Biochemist: The binder covers a patch of helices and loops on a Bet v I/Major latex protein domain-containing protein from Aristolochia, where nonpolar side chains lie beside charged ones.

The target sequence, possibly one domain of the protein, is: MHGHLVSDLEIRAPAERVWECYSTLELTDVVRHFLAPFVEKIDVVQGDGKAGTILDITFVEGTPGVRHYQEKFIVVDDATRVKTADAIQGGYHELGFALYRVTFQILDKDADSCIVKSTIDYEIDDDKASNASFVSTAVLDILGRAVEQHIAQKKLETAA

The starting minibinder, 82 residues long, is: SASKKISPEKARRAIELLERVERSDDIEEIKRLIREIREVARDHPEIVDLADSMMKVADNPQYRFVKIELIKEMIKILQRLQ

The predicted pose of the binder on its target:
Amino acid sequence: MHGHLVSDLEIRAPAERVWECYSTLELTDVVRHFLAPFVEKIDVVQGDGKAGTILDITFVEGTPGVRHYQEKFIVVDDATRVKTADAIQGGYHELGFALYRVTFQILDKDADSCIVKSTIDYEIDDDKASNASFVSTAVLDILGRAVEQHIAQKKLETAA
Amino acid sequence: SASKKISPEKARRAIELLERVERSDDIEEIKRLIREIREVARDHPEIVDLADSMMKVADNPQYRFVKIELIKEMIKILQRLQ
């Protein structure tokens, strides 16, 4: 079974600054600071936030679906502002996902705003398809709002 | 369908409660409303799980952005399940 979910989120920050956050390990700092109620731990196994980076992610106790997994950054392309990460180990594989891929693209809108297009593509064994019921773009939209707040906070710190 | 449908009455009630959560600045009112949403939708794990997530951040104003996104997702699910 193939699944495909898309969400477009308007962010009140310049596309270049938002891309800088998504395309580097700054994004892990955003997760640690703003998503602590949901993410117990996020560790860099290897890499610096570019393609080939591997993250080890543990969600808080009681999280539906996946509690722990590793993801690998397959694409981090500055020219198109596209980042793709694949689940390579842990909970998604154990639930029967042959593919679990998140893609972010930062699209232009205005000088002070952009669109974060978040996409989830997955493949799961047909006899395990009910295990995909928890899959949602909501956490990706929460991440986008956290990035927006992070950038706004940094801007105020610099202006002071 | 594979997803259990929700009665239109329960969906309207849950959406009304979610809209009240969004407007409220009273932490105790927010917690009470989340518990009521959870009860109205007790047969729908997708909504129950999101309500439980919202409760984790209910008493912390710095996570208001999380509440807003969870409210949006729950409304989308409730509209789909009708």

Structural biologist: The binder meets that patch with helix 3, helix 4 and the loop between them. All structures and binding effects here are model predictions, not experimental findings. Each variant is compared with the baseline, the best design so far.

Biochemist: Binder Ser53, in helix 3, only grazes target Phe38. Is S53F a predicted improvement or a regression in binding?

Structural biologist: Neither; it performs about on par and is not kept. The ring reaches target Pro37, Phe38 and Thr63, and binder Lys56 gains a hydrogen bond to the backbone of target Glu61. However, binder Val57 loses target Phe38, so gains and losses may cancel.

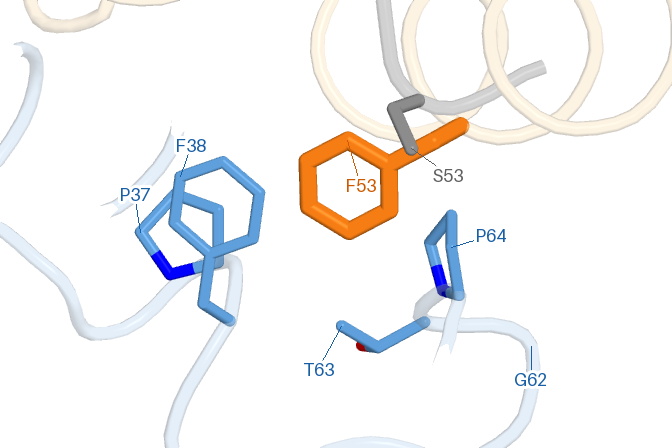
S53F near target Pro37, Phe38 and Thr63, with the old side chain gray, the new one orange and target residues blue. Only one of the repeated predictions is pictured each time, with dashes for its possible hydrogen bonds; some don't hold up in repeat predictions, and the text doesn't count them.

Biochemist: Binder Val66, in helix 4, rests against target Phe38 and Ile142. Is the V66A variant expected to hold on as well as before?

Structural biologist: Yes, and even better, so it becomes the baseline. Alanine keeps both contacts, and binder Phe65 now reaches target Ile142. The smaller side chain may let the helix settle more snugly.

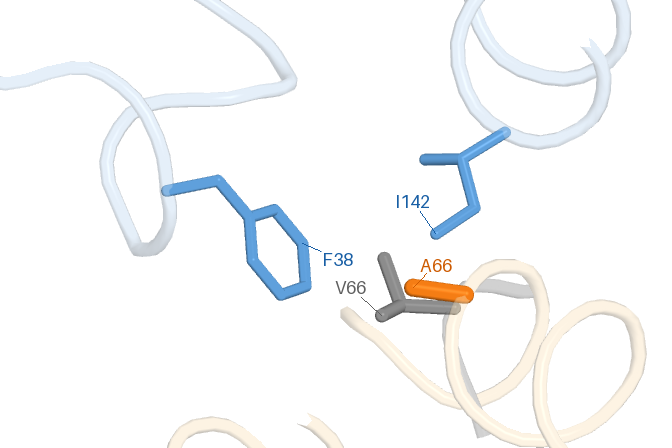
V66A beside target Phe38 and Ile142.

Biochemist: Binder Glu69, in helix 4, lies against target Ile142 and the like-charged Asp141, and forms a salt bridge with target Arg145. Could you tell me whether E69P improves affinity?

Structural biologist: No, predicted affinity drops sharply, and no reliable binding pose emerges. Proline removes the salt bridge and tends to disrupt helices; either could be responsible.

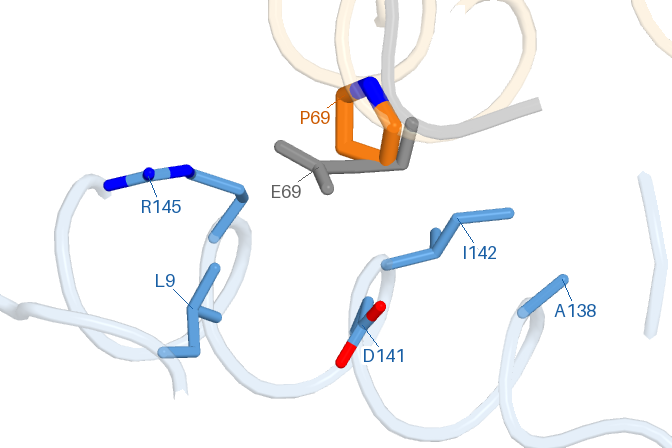
E69P with target Asp141, Ile142 and Arg145.

Biochemist: Binder Phe65, also in helix 4, contacts target Ile142, Arg145, Ala146 and Gln149. Does F65R hurt binding?

Structural biologist: Yes, it is predicted to hurt badly. The binder can no longer be placed with confidence. Arginine probably gives up the ring's packing while bringing a positive charge close to target Arg145.

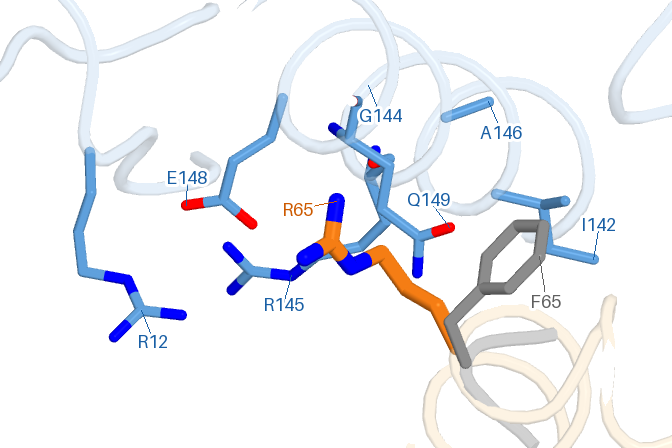
F65R, laid onto the earlier design's pose, near target Ile142, Arg145, Ala146 and Gln149.

Biochemist: Tyr63, in the binder's loop, leans on target Pro37. What's Y63F likely to do to binding?

Structural biologist: Likely diminish it greatly. Yet the modelled ring touches target Phe34, Ala36 and Pro37, and binder Phe65 also picks up target Phe34. These contacts don't explain why removing the hydroxyl costs so much.

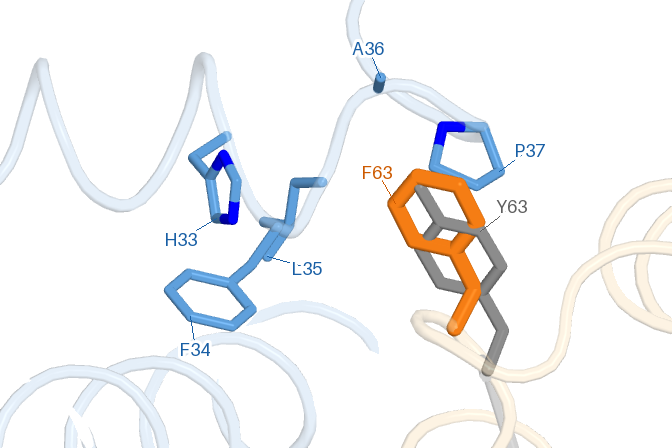
Y63F alongside target Phe34, Ala36 and Pro37.

Biochemist: Back at binder Phe65, lying on target Ile142, Arg145, Ala146 and Gln149, is F65E an improvement or a regression?

Structural biologist: A large predicted regression, with the pose left uncertain. Glutamate could in principle pair with target Arg145, but both charges fare poorly here, suggesting that this site favors nonpolar packing.

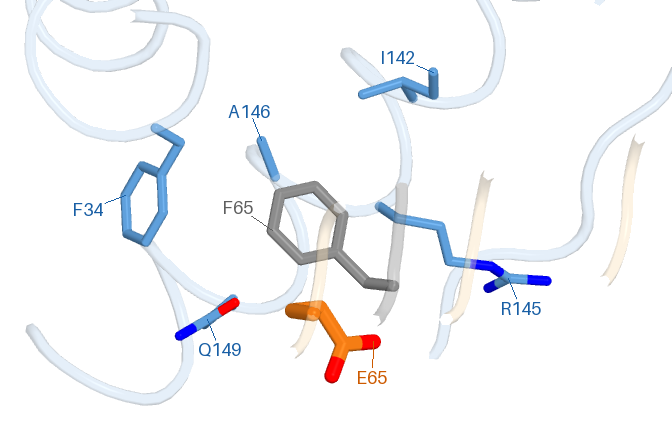
F65E with target Phe34, Ile142, Arg145 and Gln149.

Biochemist: Binder Glu46, in helix 3, touches target Ser133. Does the E46F variant still hold on as well?

Structural biologist: No, it is predicted to hold on far less well, and there is no dependable pose to inspect. A bulky hydrophobic ring may be a poor match for this polar spot.

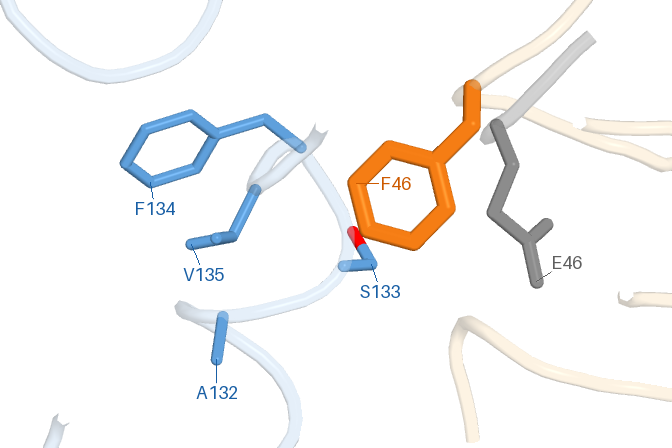
E46F, overlaid on the earlier design's pose, near target Ser133 and Phe134.

Biochemist: Binder Glu69 pairs with target Arg145 and sits against target Asp141 and Ile142. Can you say whether E69I improves affinity?

Structural biologist: No, computed affinity falls steeply, and the binder's placement becomes doubtful. Helices tolerate isoleucine much better than proline, so the lost salt bridge looks like the shared cause.

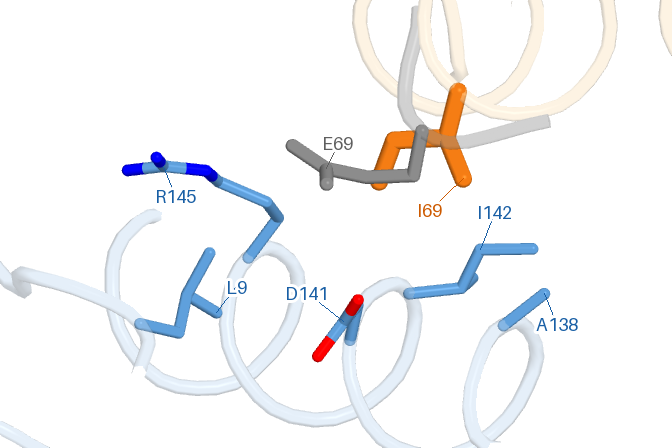
E69I beside target Asp141, Ile142 and Arg145.

Biochemist: Binder Lys56, in helix 3, contacts target Val60. Does K56M hurt binding?

Structural biologist: No, it is predicted to help, and it joins V66A in the baseline. Methionine keeps target Val60 and adds Phe38, Gly62 and Thr63. Elsewhere, binder Pro45, Asp49 and Tyr63 gain target Ser133, Phe134 and Phe34, respectively. A flexible, uncharged chain probably tucks against these loops more easily than lysine, whose charge is costly to bury.

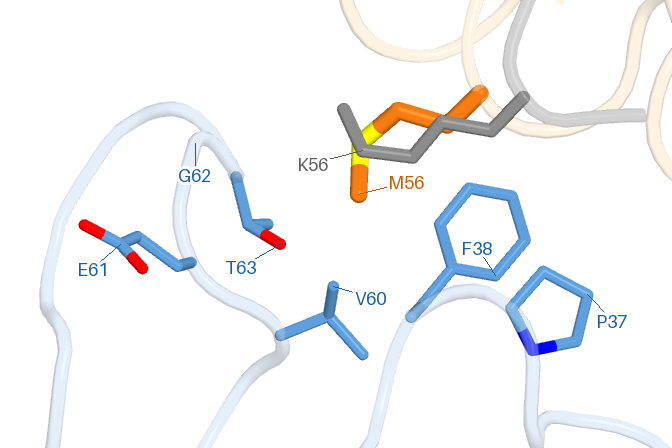
K56M among target Phe38, Val60, Gly62 and Thr63.

Biochemist: In this baseline, binder Glu69 still meets target Asp141, Ile142 and Arg145. What's E69A likely to do?

Structural biologist: It is expected to weaken binding severely, and it yields no trustworthy pose. Alanine suits helices, which strengthens the inference that glutamate's pairing with target Arg145 outweighs any repulsion from target Asp141.

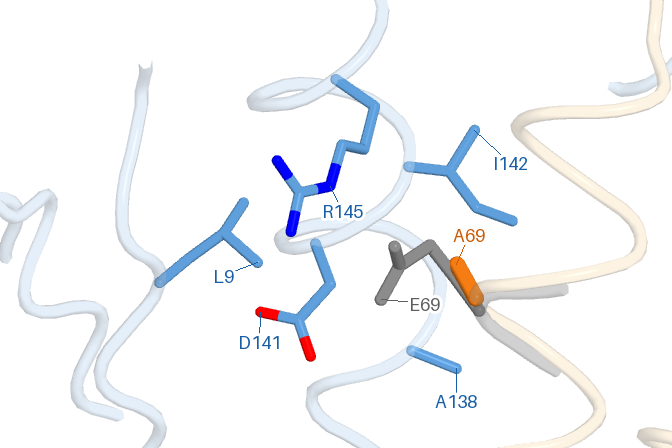
E69A near target Asp141, Ile142 and Arg145.

Biochemist: Binder Leu70, in helix 4, presses against target Ile142. Is L70K an improvement or a regression?

Structural biologist: A large regression in the predictions, with no convincing arrangement of the complex. Lysine would put a charge against a nonpolar side chain, which plausibly spoils the fit.

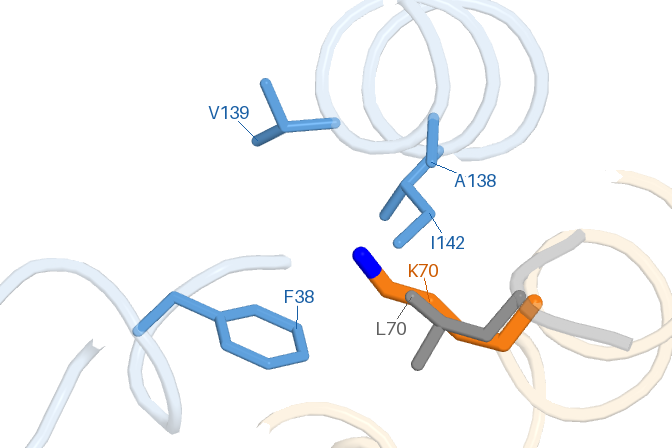
L70K, superimposed on the earlier design's pose, with target Phe38, Ala138 and Ile142.

Biochemist: Binder Leu50, in helix 3, just brushes target Ser136 and Ala138. Does the L50V variant hold on as well as before?

Structural biologist: No, its predicted hold is much weaker. Valine makes no consistent target contact, and binder Pro45 and Asp49 lose target Ser133 and Phe134. The shorter, beta-branched residue may shift this part of the helix, so even a lightly touching position can matter.

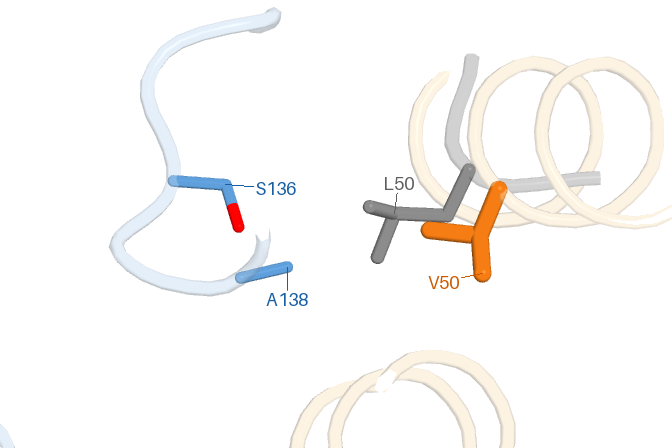
L50V with target Ser136 and Ala138.

Biochemist: Binder Phe65 now touches target Phe34 as well as Ile142, Arg145, Ala146 and Gln149. Could you tell me whether F65Y improves affinity?

Structural biologist: No, modelled affinity drops a long way. Tyrosine trades packing against target Phe34 for a hydrogen bond to its backbone, keeping the other contacts. Together with the charged substitutions, this suggests that added polarity is unwelcome here, even when it finds a partner.

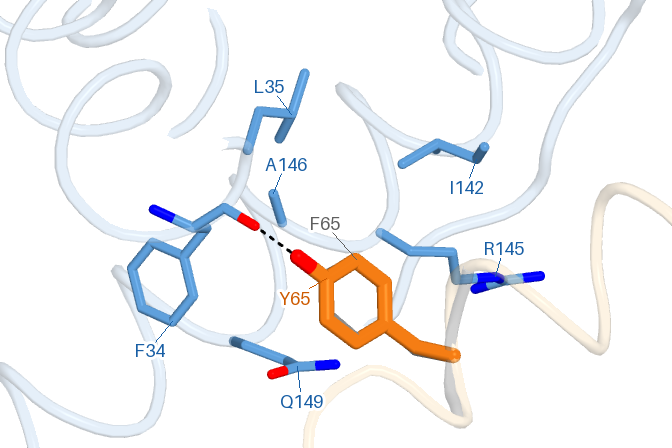
F65Y beside target Phe34, Ile142, Arg145 and Gln149.

Biochemist: Binder Tyr63 now rests on target Phe34 and Pro37. Does Y63V hurt binding?

Structural biologist: Yes, the predicted loss is large, and the pose is unresolved. Valine may be too short to span those residues. Since phenylalanine also fares poorly, the loop seems to need the whole tyrosine, hydroxyl included.

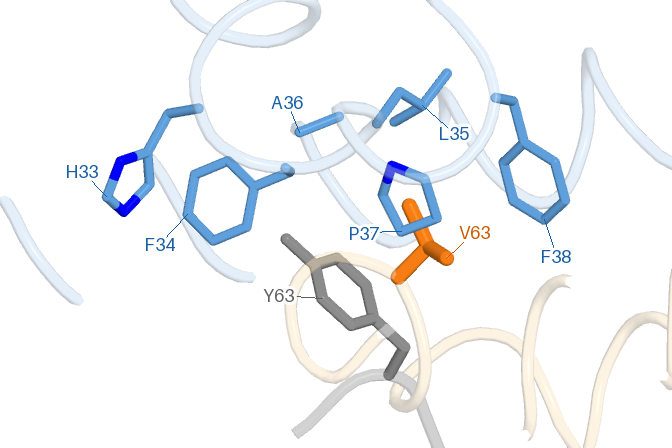
Y63V, laid onto the earlier design's pose, near target Phe34 and Pro37.

Biochemist: Binder Asp49, in helix 3, contacts target Pro64 and Phe134. What's D49N likely to do to binding?

Structural biologist: Likely enhance it, according to the predictions, so it is kept. Asparagine retains both contacts and adds a hydrogen bond to the backbone of target Ser133. Its amide can donate a hydrogen bond where aspartate cannot, and losing the charge may also suit those nonpolar neighbors.

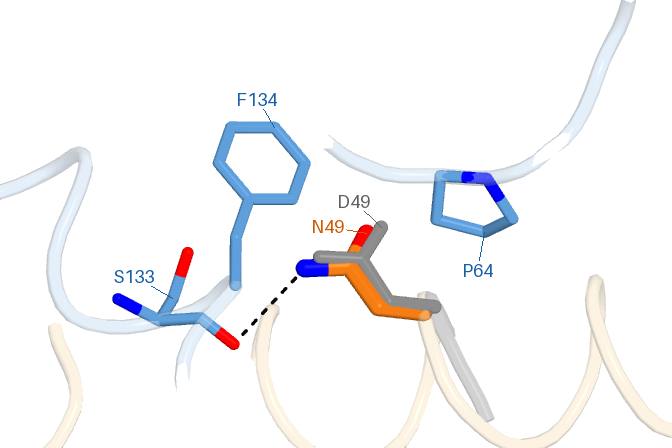
D49N with target Pro64, Ser133 and Phe134.

Biochemist: Which design comes out best overall?

Structural biologist: The one carrying D49N/K56M/V66A. It is predicted to bind far better than the starting design, and its interface is modelled with confidence.

Its sequence is: SASKKISPEKARRAIELLERVERSDDIEEIKRLIREIREVARDHPEIVNLADSMMMVADNPQYRFAKIELIKEMIKILQRLQ

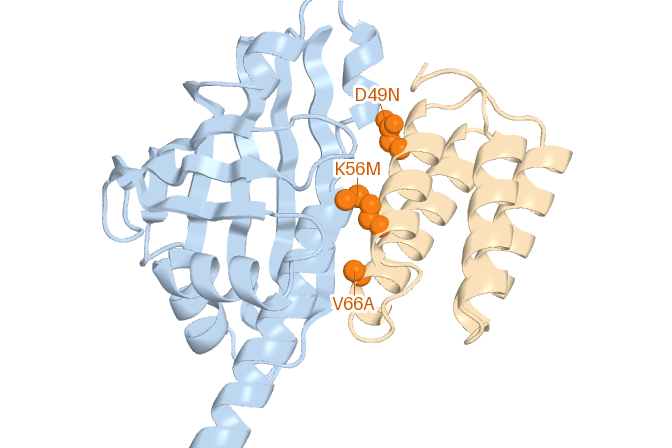
The whole final complex, with the target pale blue, the binder pale orange and the D49N/K56M/V66A side chains as orange spheres.

Biochemist: So what does this target want from a binder?

Structural biologist: The predictions favor nonpolar packing around target Ile142, supplied by binder Phe65, a small Ala66 and Leu70, with binder Glu69 alongside to pair with target Arg145. In the binder's loop, they favor Tyr63 over target Phe34 and Pro37. On helix 3, they favor a flexible, nonpolar Met56 against target Phe38 and Val60, and a neutral Asn49 bonding to the backbone of target Ser133. Binder Glu46 and Leu50 seem worth keeping, though each is compared with only one alternative.

They argue against charge or a hydroxyl at binder position 65, lysine at 70, and giving up the glutamate at 69 or the tyrosine at 63. Extra contacts alone are a poor guide: phenylalanine adds them at both 53 and 63, yet predicted binding is about unchanged in the first case and far worse in the second.